Q: The target is a bacterial DUF3574 domain-containing protein.

Target sequence: MKEYDVFIPLYYNDGKPVEASKFQDLQSRLLEQFEGLTYFPQPNKGFWKFGDMSYQDEIVIYRVISQDPAGARDFLVKLKAWLREQFKQKEILIIEREIGVL

Starting binder: SHHHHHMSEAAKERQIALLEEDQAKFARMHAEHMKDFDESEDDGLSPEERKEIRQERYQFNADMNQYFEQAIAKVKAMQ

Computed backbone of the complex, before any changes:
Amino acid sequence: MKEYDVFIPLYYNDGKPVEASKFQDLQSRLLEQFEGLTYFPQPNKGFWKFGDMSYQDEIVIYRVISQDPAGARDFLVKLKAWLREQFKQKEILIIEREIGVL
Amino acid sequence: SHHHHHMSEAAKERQIALLEEDQAKFARMHAEHMKDFDESEDDGLSPEERKEIRQERYQFNADMNQYFEQAIAKVKAMQ
Repeated sequence: MKEYDVFIPLYYNDGKPVEASKFQDLQSRLLEQFEGLTYFPQPNKGFWKFGDMSYQDEIVIYRVISQDPAGARDFLVKLKAWLREQFKQKEILIIEREIGVL
Repeated sequence: SHHHHHMSEAAKERQIALLEEDQAKFARMHAEHMKDFDESEDDGLSPEERKEIRQERYQFNADMNQYFEQAIAKVKAMQ
């Protein structure tokens, strides 16, 4: 079973907020693909630098879980392209990690 | 088109509690972002640009709060 964290900026590079409807759109796309609970994760404090972008204290993380990593990866690769366009970012961070039941 | 959006009442209550927690944390983080924004002087923005962005960020916080309320209502309505 895999867990995916999708890192999303709250603001465009000029400081203007990303439209709330785009966050609703993202949630809908995730709910359609991942047959389970999808959280709107709490805003996260931290520092991230990937490619030309820095993420610090101005992001939210969408978390999804999948038992089909091949299907999830295929979807999330396509989602990254949509996210780059909609959020005006050169890079969008998605982290995959293995999870287990204790 | 998803047949698997079924949730027990216990699962609904847990999801609602998580959404309410995220809503409160988002509001707190927005206040911190506005404090940092208001304290920043040397960012290359004119007074008019700062006023516009400030107003847009407060409207964004209101819209996101409404988004959380709508998400909570959707979970309450799930079969």

A: Every structure and outcome here is a computational prediction, not a laboratory measurement.

Q: How does the first trial fare, with binder edits E52->D, R57->M, M64->L and K74->D?

A: It underperforms badly in silico, leaving no reliable pose. In the starting design, E52 forms a salt bridge with target K16, while R57 lies against target Y11 and P17 and hydrogen-bonds to the backbone of target G15. Methionine cannot donate that bond, and aspartate shortens the reach toward the lysine. M64, which meets target A20 and F23, and K74 change too, so blame cannot be assigned.

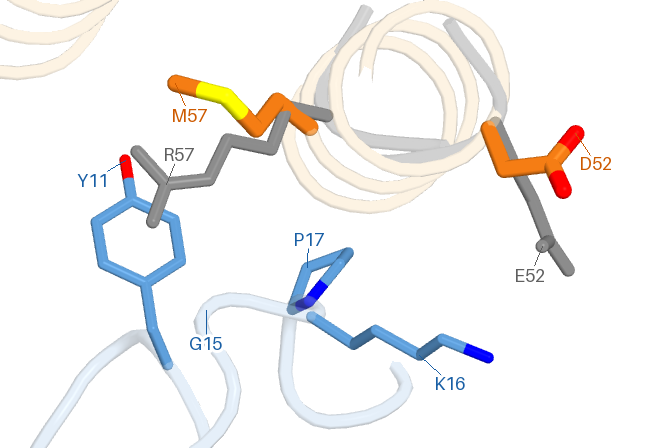
R57->M and E52->D are overlaid on the starting pose near target Y11, G15, K16 and P17, with old side chains gray, new ones orange and target residues blue. Throughout, dashed lines are the polar contacts of just the one model drawn; the discussion ignores those that don't recur across predictions.

Q: What about F26->W in the first helix, with L45->Y in the loop?

A: The pair comes out ahead in the prediction and becomes the incumbent. F26 only grazes target L10, whereas the larger tryptophan nestles against target L10, F23, Y39, P41 and V60 and hydrogen-bonds to Y39. Y45 reaches target D14 and bonds to its backbone, where leucine has no lasting contact. The pose also shifts, adding a salt bridge from binder E56 to target K16. Fuller coverage of the hydrophobic patch plausibly helps, though neither edit is tested alone.

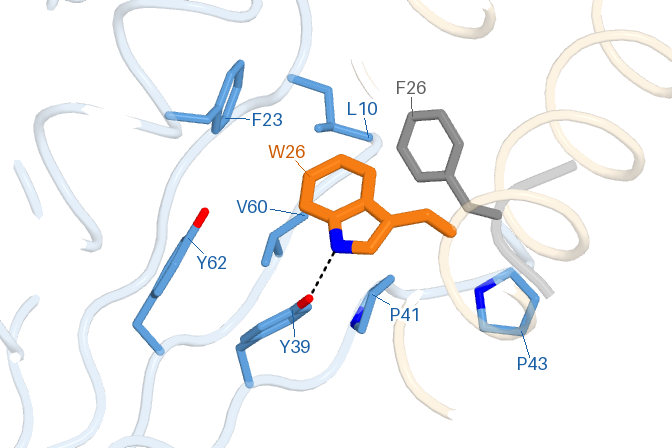
F26->W is shown with target L10, F23, Y39, P41, P43, V60 and Y62.

Q: Next come D22->P and E56->Q.

A: Computed binding drops steeply, and the binder's placement becomes uncertain. Proline probably disrupts the first helix where D22 rests on target Y39, and glutamine lacks the charge E56 uses to pair with target K16. Either could be responsible.

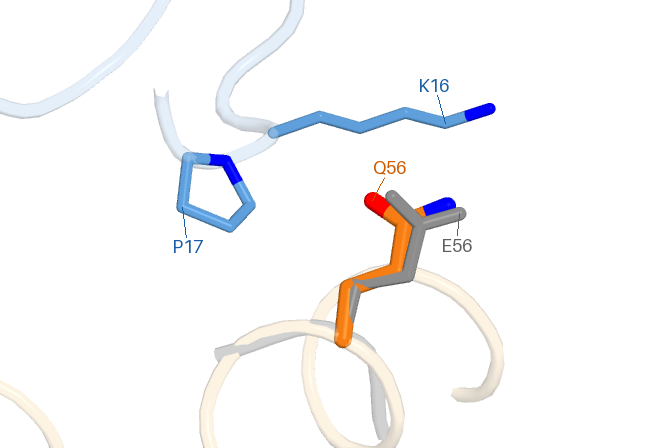
E56->Q is superimposed on the incumbent's pose beside target K16 and P17.

Q: And K74->M on its own?

A: It falls far behind in the prediction, with no dependable pose. K74, late in the second helix, has no persistent target contact in the incumbent, so the contacts do not explain this.

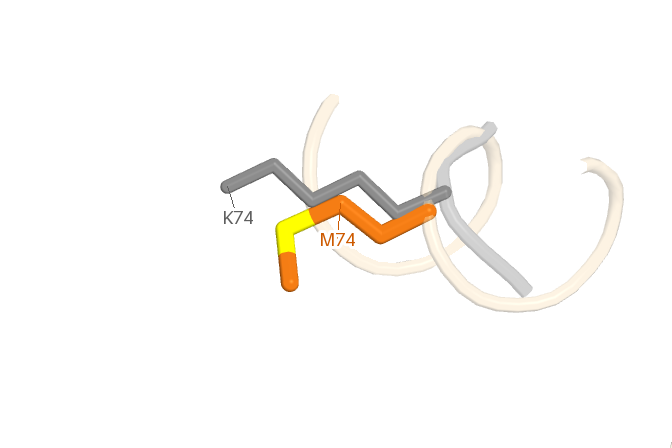
K74->M is overlaid on the incumbent's pose, with no target residue near enough to draw.

Q: What happens with K25->I, E32->D, H33->L and Y45->L?

A: Computed binding is about level, and the incumbent stays. Isoleucine meets target P41 as the lysine does. D32 loses touch with target P43, L33 still meets target E58 but gives up the hydrogen bonds to target Y11 and Q42, and L45 lets go of target D14. Those contacts appear dispensable in this combination, which suggests that W26 matters more than Y45.

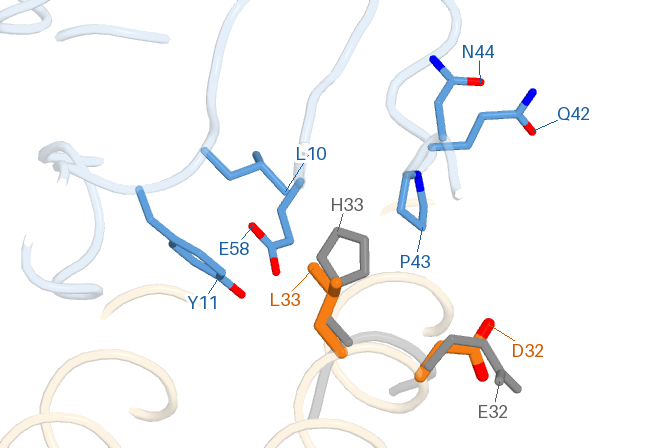
H33->L and E32->D appear with target L10, Y11, Q42, P43, N44 and E58.

Q: How does Y67->V do?

A: It outperforms the incumbent in silico and replaces it. Valine keeps the second helix in contact with target Q24, though the tyrosine's hydrogen bond to target Q27 goes. Binder Q70 gains a hydrogen bond to target Q24 and binder F60 gains contact with target Y11, while the first helix sheds some contact with target P41 to P43. The smaller side chain may let the second helix settle more comfortably.

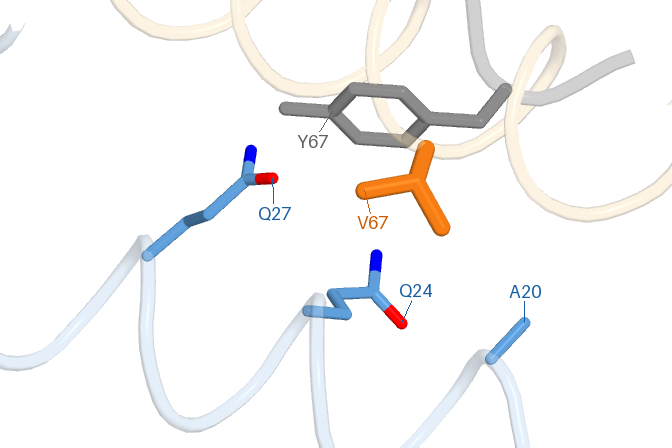
Y67->V is shown beside target A20, Q24 and Q27.

Q: What do E52->G and R57->K give?

A: A large fall in computed binding, and no trustworthy pose. Glycine removes the salt bridge to target K16 and tends to loosen helices. Lysine keeps the positive charge but lacks arginine's flat, hydrogen-bonding tip, which may suit the site at target Y11, G15 and P17. The two effects cannot be separated.

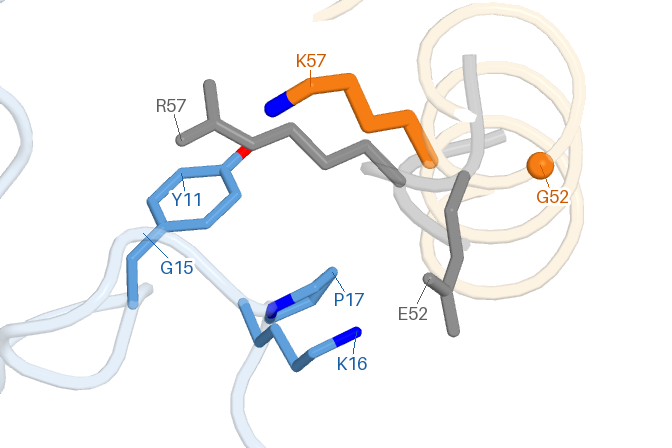
R57->K and E52->G appear with target Y11, G15, K16 and P17.

Q: Suppose the edits are F60->Y and Q70->M.

A: That variant underperforms by a wide margin, and its docking is unresolved. F60 sits among target Y11, P17, A20 and F23, a largely nonpolar spot where an added hydroxyl could be costly to bury. Methionine also cannot reproduce Q70's hydrogen bond to target Q24.

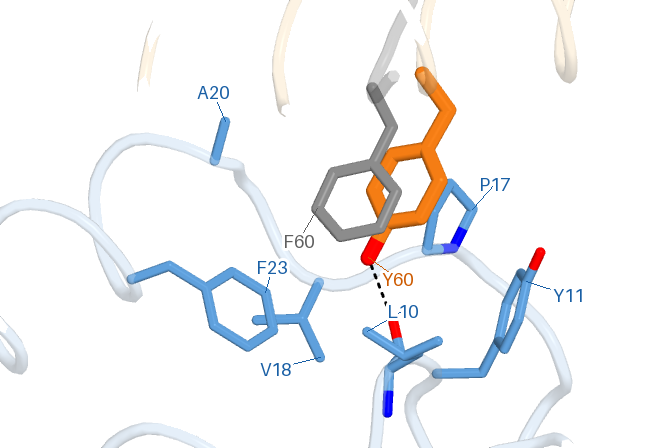
F60->Y is shown among target L10, Y11, P17, V18, A20 and F23.

Q: What of Q15->I, D22->I, I53->S and M64->W?

A: They come out far behind, with no convincing predicted pose. In the incumbent, Q15 and D22 hydrogen-bond to the backbone of target L37 and Y39 respectively, which isoleucine side chains cannot do. Tryptophan may be too bulky where M64 meets target A20 and F23. I53 only brushes the target loop from D14 to K16. No single cause stands out.

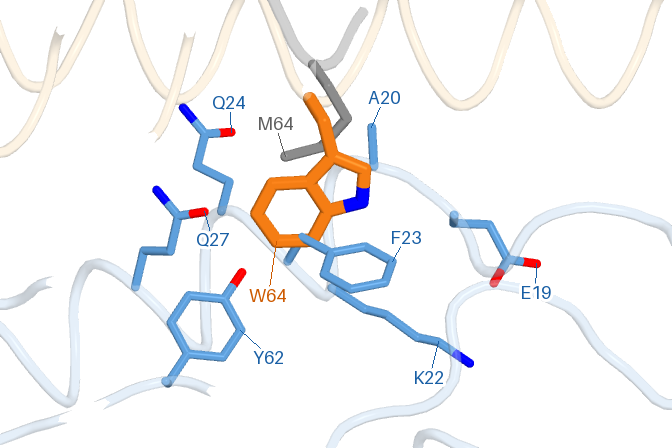
M64->W is overlaid on the incumbent's pose near target E19, A20, K22, F23, Q24, Q27 and Y62.

Q: How does K74->M fare now that the incumbent carries V67?

A: Computed binding again goes sharply down, and the pose is again uncertain. K74 still has no stable partner on the target. The repeat suggests that this lysine matters, but its contacts offer no reason.

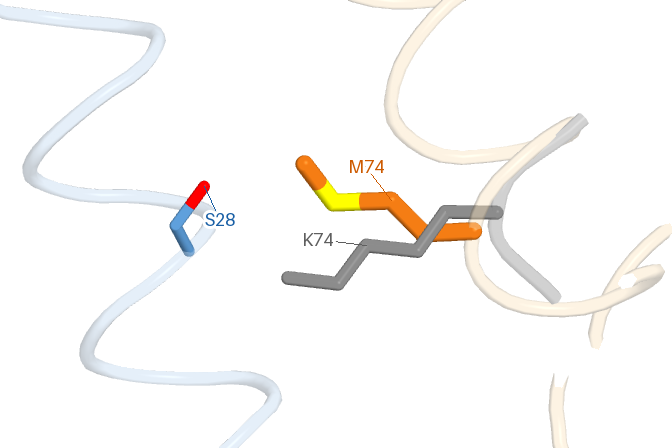
K74->M is superimposed on the incumbent's pose near target S28.

Q: And A11->K, Q15->M, E32->Q and A71->S?

A: This set comes out ahead in the prediction and is carried forward. S71 hydrogen-bonds to target Q27, which alanine's side chain cannot do. Further along, binder K74 now meets target S28 and E32, and binder M78 meets target L31. K11 and M15 only skim the target around E35, with Q15's backbone bond lost, and binder position 32 stays out of contact. Closer engagement of the target's helix is a plausible reason, but no edit is isolated.

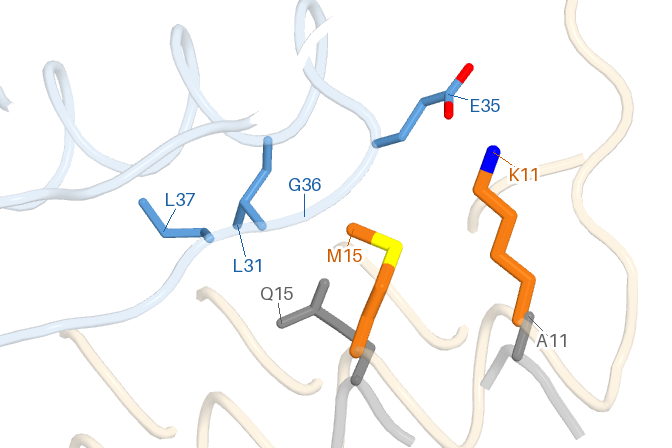
Q15->M and A11->K appear with target L31, E35, G36 and L37.

Q: The next trial has D22->T, H33->M, E52->W and R57->W.

A: It underperforms heavily in silico and finds no settled pose. Bulky tryptophans replace both E52, a salt-bridge partner of target K16, and R57, which bonds to the backbone of target G15. That loop probably prefers the charged originals, although D22's bond to target Y39 and H33's to target Y11 are also at stake.

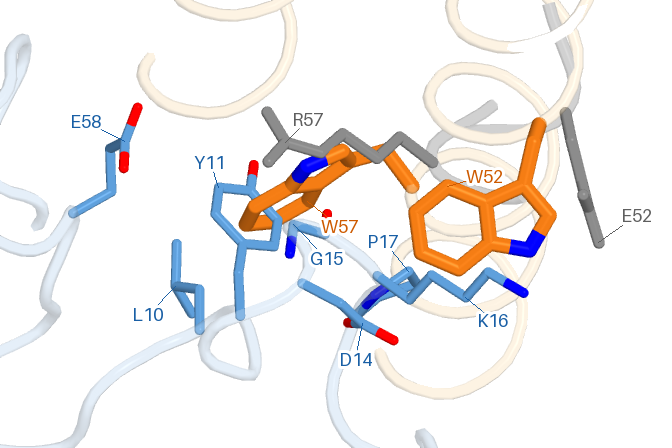
R57->W and E52->W are overlaid on the incumbent's pose near target L10, Y11, D14, G15, K16, P17 and E58.

Q: What about K11->R, M29->L, E52->V and R57->Q?

A: Computed binding is much lower, with the binder's position in doubt. K11 is peripheral, but M29 lies against target L10, P41 and V60, where branched leucine may fit less easily. Valine cannot pair with target K16, and glutamine is shorter than R57 and uncharged. Any of these could contribute.

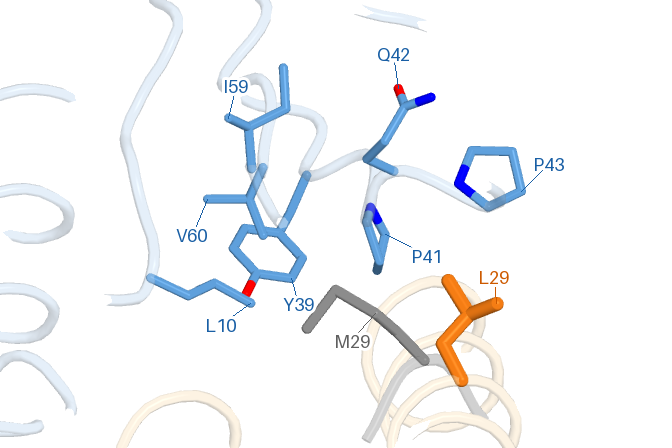
M29->L is shown with target L10, Y39, P41, Q42, P43, I59 and V60.

Q: How do I53->N and E56->D fare?

A: They finish far behind in the prediction. Locally little seems amiss: N53 gains a hydrogen bond to target K16, and D56 keeps the salt bridge to it. However, binder R57 trades its bond to the backbone of target G15 for a salt bridge with target E58, and binder H33 loses its bond to target Y11. The shorter acid may pull the loop contacts out of alignment, and both new residues are poorer helix formers.

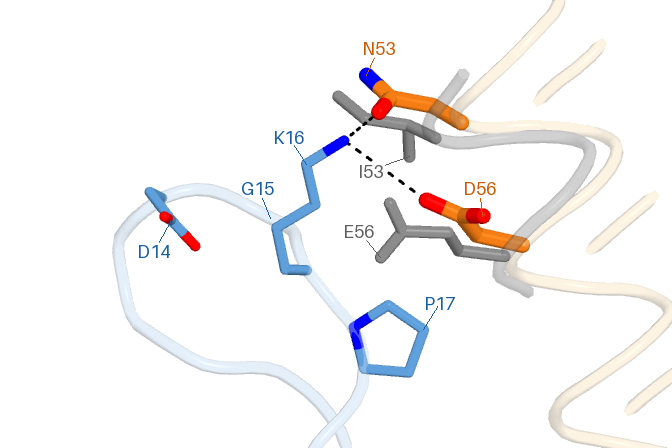
E56->D and I53->N appear beside target D14, G15, K16 and P17.

Q: And D36->M, I53->K, R57->E and M78->F?

A: The variant underperforms severely in silico, with no credible pose. E57 reverses the charge and cannot donate a bond to target G15, while K53 puts a positive charge near target K16. Both seem unfavorable, though the edits at D36, near target N44, and M78, on target L31, cloud the reading.

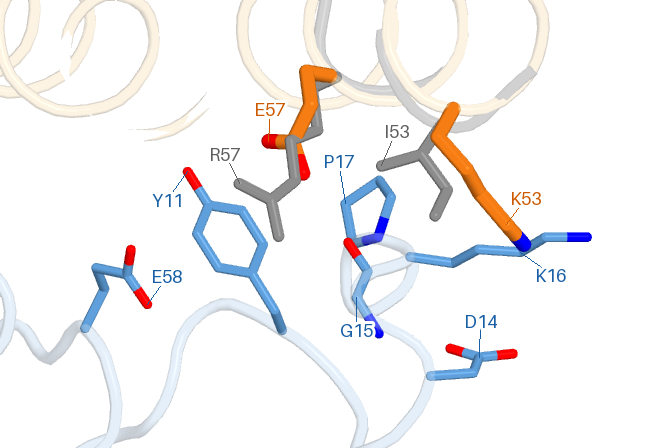
R57->E and I53->K are overlaid on the incumbent's pose near target Y11, D14, G15, K16, P17 and E58.

Q: What comes of D22->L with F68->L?

A: Computed binding goes down a long way. L22 touches target Q27 and Y39 but loses the aspartate's hydrogen bond to the Y39 backbone. Position 68 just grazes target Q27 either way. Binder S71 and K74 also lose their hold on the target's helix, so a lost polar anchor or altered packing between the binder's helices may be responsible.

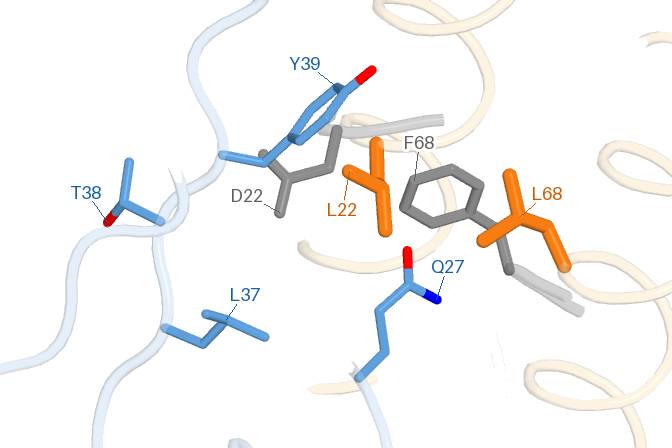
D22->L and F68->L are shown with target Q27, L37, T38 and Y39.

Q: Consider K25->V, M29->Y, H33->S and E56->R.

A: They land well behind in the prediction, by a large margin and without a defined pose. R56 would face target K16 with a like charge, tyrosine may crowd M29's site by target L10 and P41, and valine cannot make K25's bond to the backbone of target Y39. Serine also shortens position 33. Their shares are unknown.

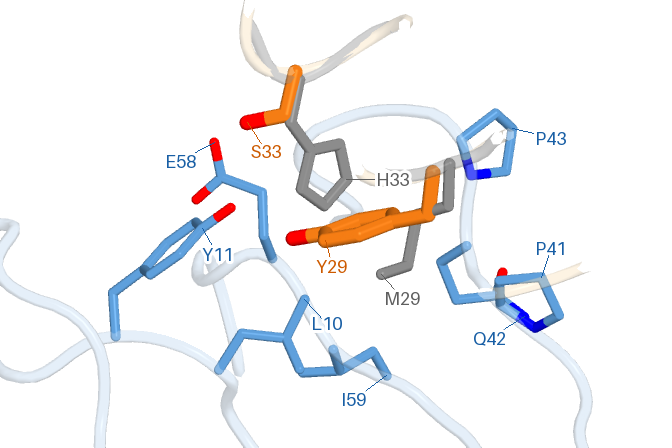
M29->Y and H33->S are overlaid on the incumbent's pose near target L10, Y11, P41, Q42, P43, E58 and I59.

Q: How about S71->F alone?

A: It underperforms in silico. The ring lies against target Q27, S28 and L31, but the serine's hydrogen bond goes, and binder K74 loses target S28 and its salt bridge with target E32. The bulk probably holds the helices apart, costing more than the new packing returns.

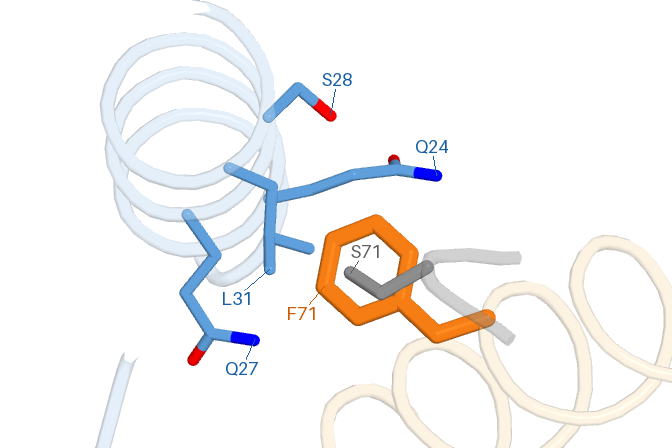
S71->F is shown beside target Q24, Q27, S28 and L31.

Q: And L19->E, D36->E, E52->V and I53->V?

A: Computed binding falls markedly, a large loss. E19 abandons the leucine's contact with target L31, and E36 reaches target N44 but brings its negative charge close to target E58. V53 only brushes target G15. Both V52 and the unchanged binder E56 lose their salt bridges to target K16, and binder S71 loses target Q27. The damage is probably shared.

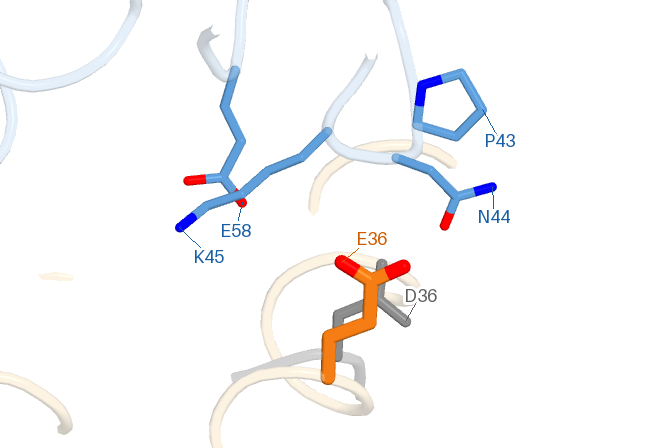
D36->E appears with target P43, N44, K45 and E58.

Q: Which design is best overall?

A: The incumbent carrying A11->K, Q15->M, F26->W, E32->Q, L45->Y, Y67->V and A71->S. It comes out far ahead of the start in the prediction, with a confidently modelled interface.

Final binder: SHHHHHMSEAKKERMIALLEEDQAKWARMHAQHMKDFDESEDDGYSPEERKEIRQERYQFNADMNQVFEQSIAKVKAMQ

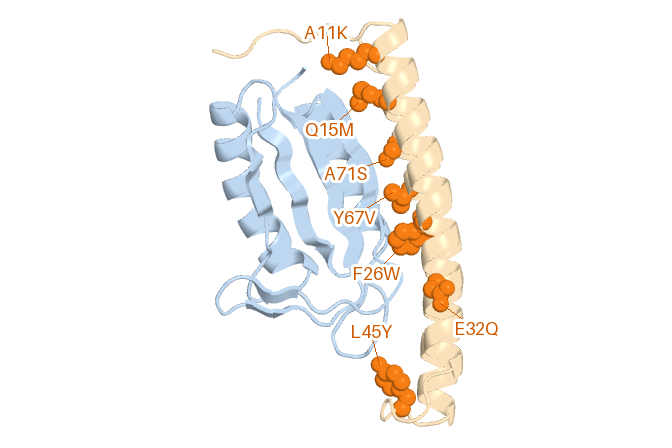
The final complex shows the target in pale blue and the binder in pale orange, with side chains that differ from the start as orange spheres.

Q: What does this target want from a binder?

A: The predictions favor a hydrophobic center: binder W26 and M29 over target L10, Y39, P41 and V60, with binder F60 and M64 around target A20 and F23. Beside it, binder D22 and K25 supply hydrogen bonds to the backbone of target Y39.

At the target's loop, they favor glutamates at binder positions 52 and 56 facing target K16, and arginine at 57 reaching the backbone of target G15. Every variant that changes one of these falls far behind, although always with other edits present. Binder H33 and Y45 seem more negotiable.

Along the target's helix, they favor small side chains at binder positions 67 and 71, valine and serine, with lysine at 74 pairing with target E32. Binder L19, V75 and M78 provide nonpolar cover for target L31. The predictions argue against aromatic bulk at 67 or 71 and methionine at 74 and, less directly, against proline in the first helix, like charges near target K16 or E58, and trading polar anchors for greasy side chains.